# Tuning a nanobody against 5-formyltetrahydrofolate cyclo-ligase

The target is 5-formyltetrahydrofolate cyclo-ligase from Candidatus Gottesmanbacteria, or possibly one domain of it: MTKNMIRRQMIARRKTISPSEKQRLDQAIHNNLLDRPEWRRAKTICIYVSLLQEVDTRSLISTSLQQQKSIIVPEKRHEETHITDVDLFIVPGIAFDPKGYRLGWGKGYYDRLLTGVKAIKIGLAYSFQIVPRLPHKKYDIPMDIVITEAGIVIPAEEPGSSQDKTWIPDQVRNDKKTT

The starting binder is a 126-residue nanobody (VHH): EVQLVESGGGLVQPGGSLRLSCAASGRTSDINAMAWFRQAPGQEREFVAGIFISYGFTLYADSVRGRFTNSRDNSKNTLYLQMNSLRAEDTAVYYCAATTNPIPAINNPNKGFDYWGQGTLVTVSS

Computed backbone of the complex, before any changes:
Amino acid sequence: MTKNMIRRQMIARRKTISPSEKQRLDQAIHNNLLDRPEWRRAKTICIYVSLLQEVDTRSLISTSLQQQKSIIVPEKRHEETHITDVDLFIVPGIAFDPKGYRLGWGKGYYDRLLTGVKAIKIGLAYSFQIVPRLPHKKYDIPMDIVITEAGIVIPAEEPGSSQDKTWIPDQVRNDKKTT
Amino acid sequence: EVQLVESGGGLVQPGGSLRLSCAASGRTSDINAMAWFRQAPGQEREFVAGIFISYGFTLYADSVRGRFTNSRDNSKNTLYLQMNSLRAEDTAVYYCAATTNPIPAINNPNKGFDYWGQGTLVTVSS
């Protein structure tokens, strides 16, 4: 399946989520994220401002303020800017795979933003956005963690944590076929 | 360069209202974010409200949420802070801040803001 076919499929599926279902899914993702030690330890976060069909981050930004985190939002008109002094990146995507590779809109904003970044990168996605495998180039930057409403994907390179975890792709792929 | 001038501070009774203004001049088209901070005597400067210009997204500190409203008049390059239901703990010098930094830490007064006004005093007292 090509990147463009995956994009079209995911865009169409995101549009079918009802407002009440979206609220439930977003809340589950938020709960999973807020329980992470990577979130609790982070003092400075870089986080996207969610568009209508993305996993909601506007309430997460408010939570970050209550937790006294410094909040950086990437400014799209300065897409060539490299961000330093960030403890945690919260990253959007159209799709992710079990190795943490991300599919975006193809304009390269996050590819450039994350180049050379050593900080933890967490992707937020609905479970239907997890695909078995994404085409990627040698220099593409994978996420360290992907969080969905159905569970947490930690790329298989992590020692000892992937075999009995809520590794979502098989179960989520079956669920996606029935929706 | 950007210059910021605050106005609208004063003495008001508890439960009263004030409207602060922050007039921006100079290279205002380069501003990515603007925010209000406040500093009470003996305390550190704290975040009150901020706006990410390109997103039109406004963020409020919990202590003012529901009582204060941040708004911007693009034609006058002016940021307003409407303060309602004022309390004694709102007494502070209020500062307007702005940045042309493409990636500001919107709620951190010590990180990422290039330009600051002189401040305007708000006193809430009976």

The site on the target comprises a helix bearing R58, I61, L65 and Q66, a strand running from S70 to P74, and the loop that follows, through D85. The nanobody's CDR2 lies against the helix and nearby valines, CDR3 runs along the strand, and CDR1 reaches the loop. Residues are numbered sequentially along each chain, not by an antibody scheme.

Every structure and binding change here is a computational prediction rather than an experimental observation. Each round mutates the best design so far, called the reference, and is compared with it.

## Round 1: P104K

P104K, in CDR3, ranks far lower than the starting design. The original proline only grazes target I71, I72 and V73, and with lysine the model cannot place the binder reliably. A charged side chain may sit poorly beside this hydrophobic stretch, but there are no dependable contacts to confirm that. The proline stays.

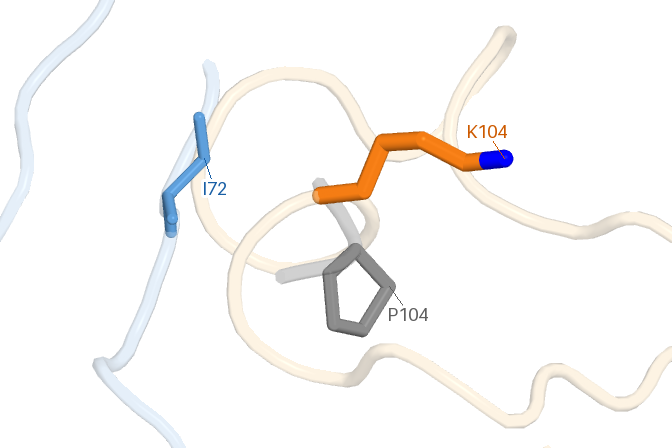
P104K near target I72, with the variant laid onto the earlier pose, the old side chain in gray, the new in orange and target residues in blue. Dashes in these pictures mark polar contacts in a single prediction; the text follows the consensus of the predictions, so the two can differ.

## Round 2: I103F

I103F is predicted to boost binding. Isoleucine at this CDR3 position rests against target I72, T81 and I83. Phenylalanine keeps those partners and also reaches P74 and L113, which suggests that the broad ring covers more of a largely hydrophobic patch. This design becomes the reference.

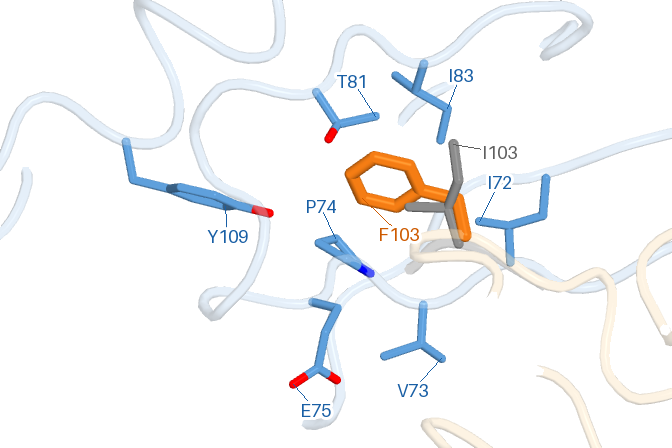
I103F among target I72, P74, T81, I83 and their neighbours.

## Round 3: L59S

With L59S, in CDR2, predicted binding is weaker. Leucine sits against I61 and L65 on the target helix, which the small, polar serine hardly reaches. In CDR3, N107 also loses its packing against target I71, and N108 its hydrogen bond to target S70. The missing hydrophobic cover on the helix is the likely cost, and the reference keeps L59.

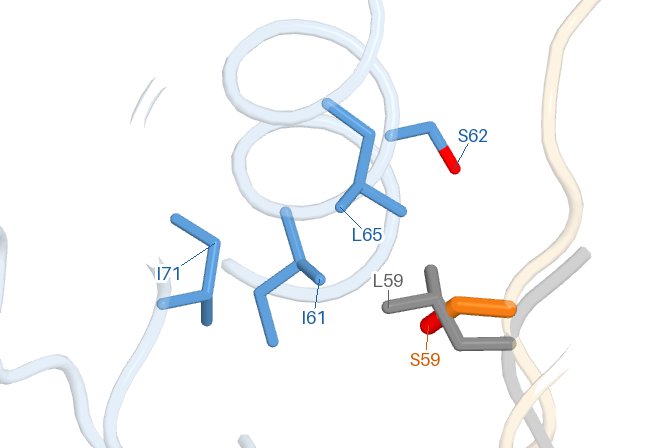
L59S beside target I61, S62, L65 and I71.

## Round 4: L59F

L59F brings a large predicted loss. Phenylalanine contacts target I61 and L65 just as leucine does, while binder N108 loses its hydrogen bond to target S70. Those changes hardly explain so steep a drop. A flat, rigid ring may simply fit the helix less comfortably than a branched chain. The mutation is dropped.

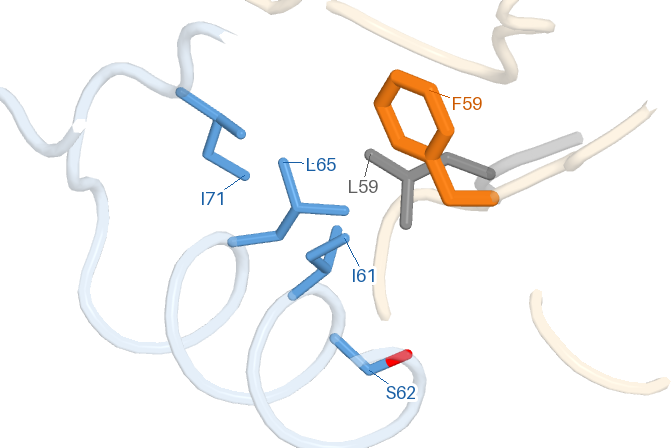
L59F with target I61, S62, L65 and I71.

## Round 5: L59W

The modelled interface deteriorates sharply with L59W. Tryptophan keeps leucine's contact with target L65 but gives up I61. Around it, binder F47 comes off target L65, binder Y55 comes off target V73, and binder D62 loses its hydrogen bond to target Q66. A new backbone hydrogen bond from binder P102 to target E75 does not compensate.

The bulky ring probably displaces its neighbours. With smaller and larger residues both faring worse, position 59 seems to need a particular size and shape, and leucine remains.

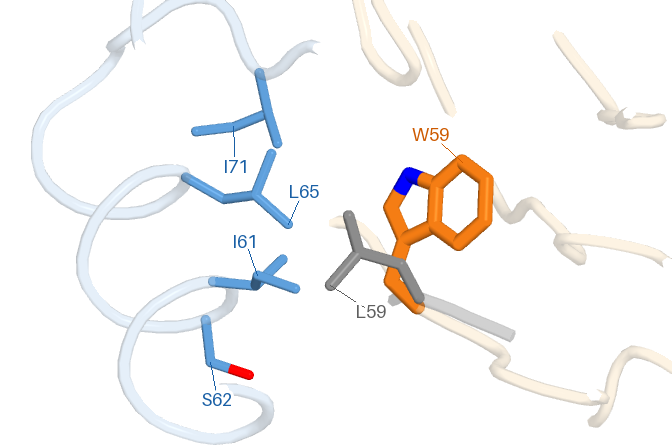
L59W alongside target I61, S62, L65 and I71.

## Round 6: F57N

F57N, also in CDR2, ranks lower. Phenylalanine lies against target V49, R58 and I61, whereas asparagine only brushes V49 and R58. Binder Y55 also loses target V49, and binder L59 loses target L65. The ring therefore appears both to cover nonpolar surface and to help seat its neighbours. F57 is retained.

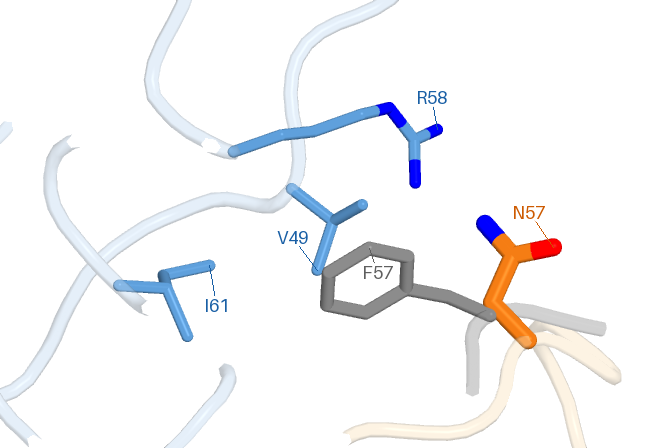
F57N facing target V49, R58 and I61.

## Round 7: A105R

A105R, in CDR3, gives a large predicted gain. Alanine makes only glancing contact with target S70, I71 and I72. Arginine lays its long side chain against I72 and hydrogen-bonds to the backbone of target T84. Its chemistry plausibly suits the spot, with a hydrocarbon stem for the isoleucine and a polar tip for the loop beyond.

Other contacts shift too. Binder N32 now packs against target E75, binder L59 meets target S62, and binder P102 forms a backbone hydrogen bond with E75. Meanwhile P102 leaves target T81, and binder N108 loses its bond to target S70. The new reference carries I103F and A105R.

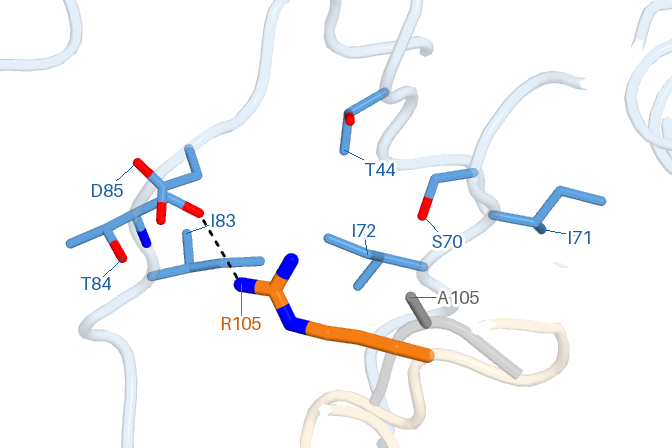
A105R with target I72, T84, D85 and surrounding residues.

## Round 8: F57S

F57S is predicted to diminish binding greatly. Serine hydrogen-bonds to target R58 but gives up the ring's packing against V49, R58 and I61. Binder L59 loses target S62 and L65, and binder N32 loses target E75, although binder R65 gains a hydrogen bond to target S62. The new polar contacts seem a poor trade for the lost packing, and the reference is unchanged.

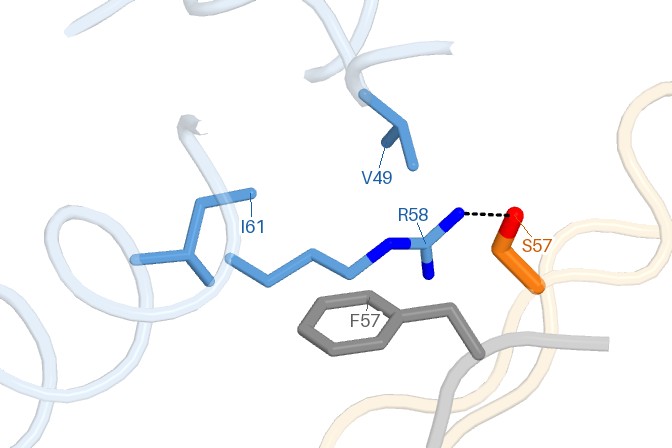
F57S near target V49, R58 and I61.

## Round 9: N107L

Predicted binding is much weaker with N107L. This CDR3 asparagine packs against target L65 and I71 and hydrogen-bonds to the backbone of K69 and I71. Leucine, similar in size but lacking the amide, holds on to L65 alone. Binder R105 also loses its bond to target T84, and binder I106 its packing against target I71.

The amide probably pins CDR3 to the target's exposed backbone, which a hydrocarbon side chain cannot do. N107 stays.

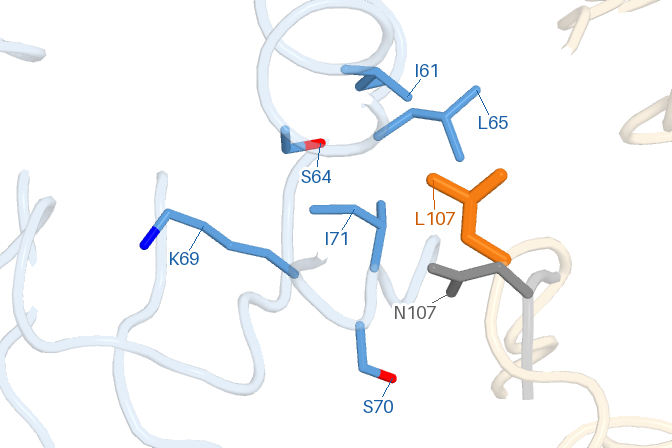
N107L beside target L65, K69, I71 and nearby residues.

## Round 10: F57A

F57A ranks far below the reference. Where phenylalanine covers target V49, R58 and I61, alanine scarcely reaches V49 and R58, and no other contacts change. Because alanine is nonpolar, this suggests that the earlier losses here owe more to the missing ring than to added polarity. The mutation is set aside.

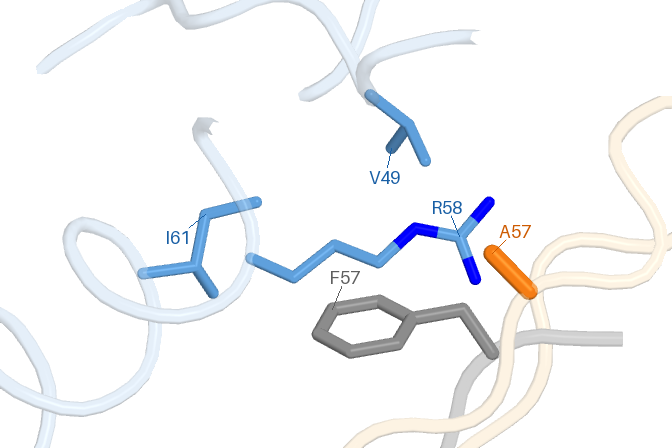
F57A opposite target V49, R58 and I61.

## Round 11: P104I

The modelled interface improves with P104I. In the current reference, proline makes a backbone-to-backbone hydrogen bond with target V73. Isoleucine preserves that bond and adds side-chain packing against the valine, though binder R105 loses its bond to the backbone of target T84.

Isoleucine is hydrophobic and favors extended backbones, so it is a plausible partner for this strand. Proline itself is evidently dispensable, which points to lysine's character as the trouble in round 1. P104I joins I103F and A105R in the reference.

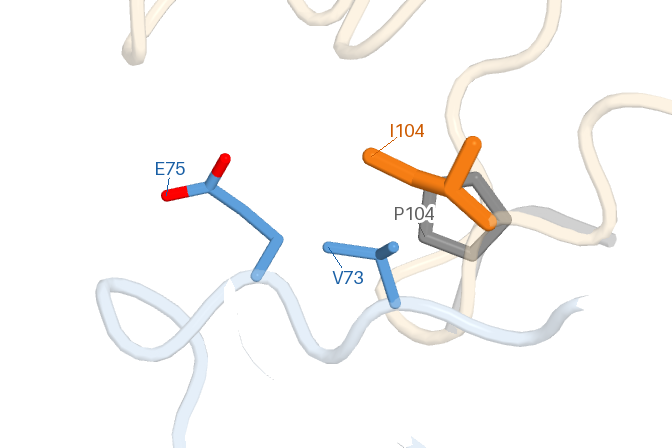
P104I next to target V73 and E75.

## Round 12: F103L

F103L leaves predicted binding about the same. Phenylalanine now touches target I72, P74, E80, T81, H82, I83 and L113. Leucine keeps only P74 and I83, and binder N32 loses its hydrogen bond to target H78. The contacts do not explain why so little is lost in the ranking, but an aromatic ring appears not to be essential. The reference keeps F103.

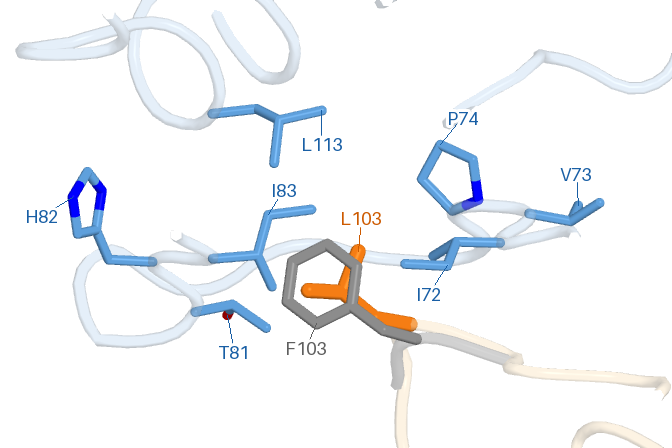
F103L among target I72, P74, T81, I83, L113 and their neighbours.

## Round 13: D30S

D30S, in CDR1, makes no appreciable difference to the ranking. Neither aspartate nor serine holds a consistent contact with the target, which probably explains why removing the charge matters so little. D30 remains.

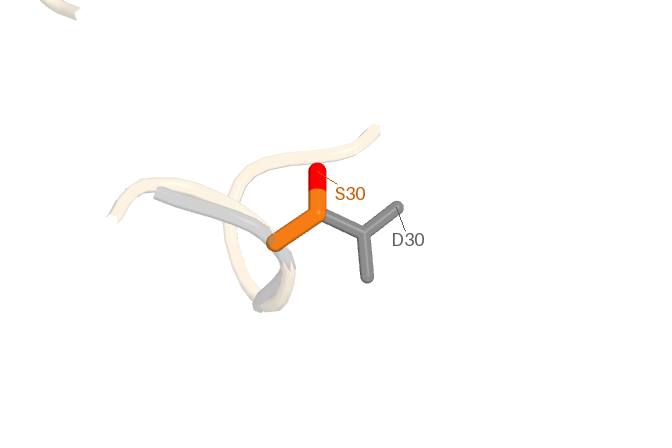
D30S, with no target residue close enough to be drawn.

## Round 14: F57S

Tried on the updated reference, F57S again produces a large predicted loss. Serine once more swaps packing against target V49, R58 and I61 for a hydrogen bond to R58. Binder L59 loses target S62 and L65, and binder N107 loses its packing against target I71.

Binder Y55 picks up target V73 and K76, and the backbone of binder I31 bonds to target R77, but these additions fall short. The improved CDR3 does not appear to make F57 expendable, so it stays.

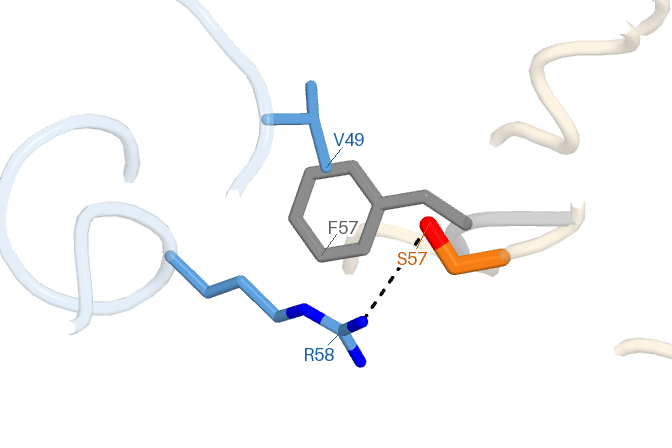
F57S near target V49 and R58, with the old binder laid onto the new pose.

## Round 15: N32G

N32G, in CDR1, ranks about level with the reference. Asparagine packs against target E75 and hydrogen-bonds to R77 and H78, while glycine only skims E75 and R77. However, binder D30 now forms a salt bridge and a backbone hydrogen bond with R77. Binder Y55 gains target L51 and loses its bond to the backbone of target P74. The new contacts may offset the missing ones, and the reference keeps N32.

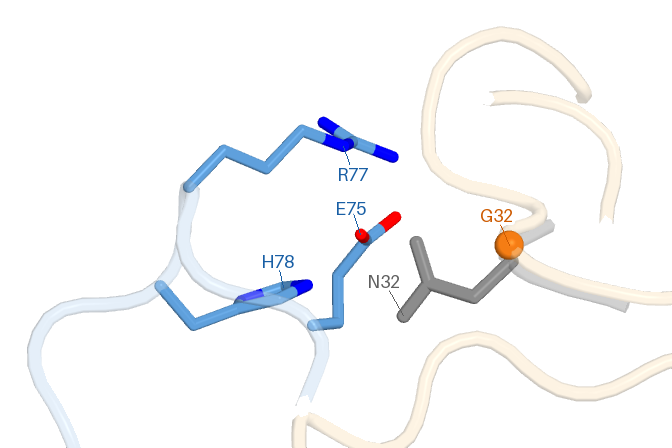
N32G with target E75, R77 and H78.

## What this target wants from a binder

The best design is the reference from round 11, carrying I103F, P104I and A105R. It ranks far higher than the start, and its interface is modelled with confidence.

Its sequence is: EVQLVESGGGLVQPGGSLRLSCAASGRTSDINAMAWFRQAPGQEREFVAGIFISYGFTLYADSVRGRFTNSRDNSKNTLYLQMNSLRAEDTAVYYCAATTNPFIRINNPNKGFDYWGQGTLVTVSS

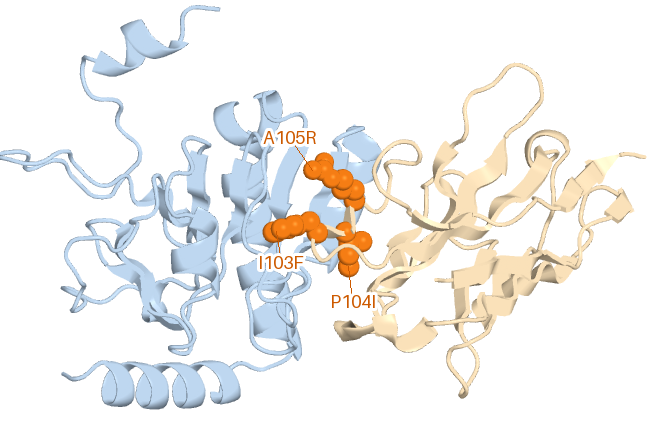
The final complex, with the target in pale blue, the binder in pale orange and the side chains that differ from the start as orange spheres.

Along the target strand, the predictions favor a CDR3 that combines backbone pairing with side-chain packing. Binder positions 102, 104 and 106 make backbone hydrogen bonds to target E75, V73 and I71. Position 103 suits a sizeable hydrophobic residue facing target P74 and I83, with phenylalanine ahead of isoleucine and leucine comparable to phenylalanine in a later design. Position 104 favors isoleucine against target V73. Arginine at 105 lies along target I72 and, in the final model, forms a salt bridge with target D85. Position 107 favors asparagine, whose amide bonds to the target backbone.

On the helix side, the predictions favor keeping the binder's F57 against target V49, R58 and I61, and its L59 against target I61 and L65. CDR1 looks more tolerant, at least of serine at 30 or glycine at 32.

The changes they disfavor are small or polar residues at 57, serine or bulky aromatics at 59, lysine at 104, and leucine in place of the amide at 107.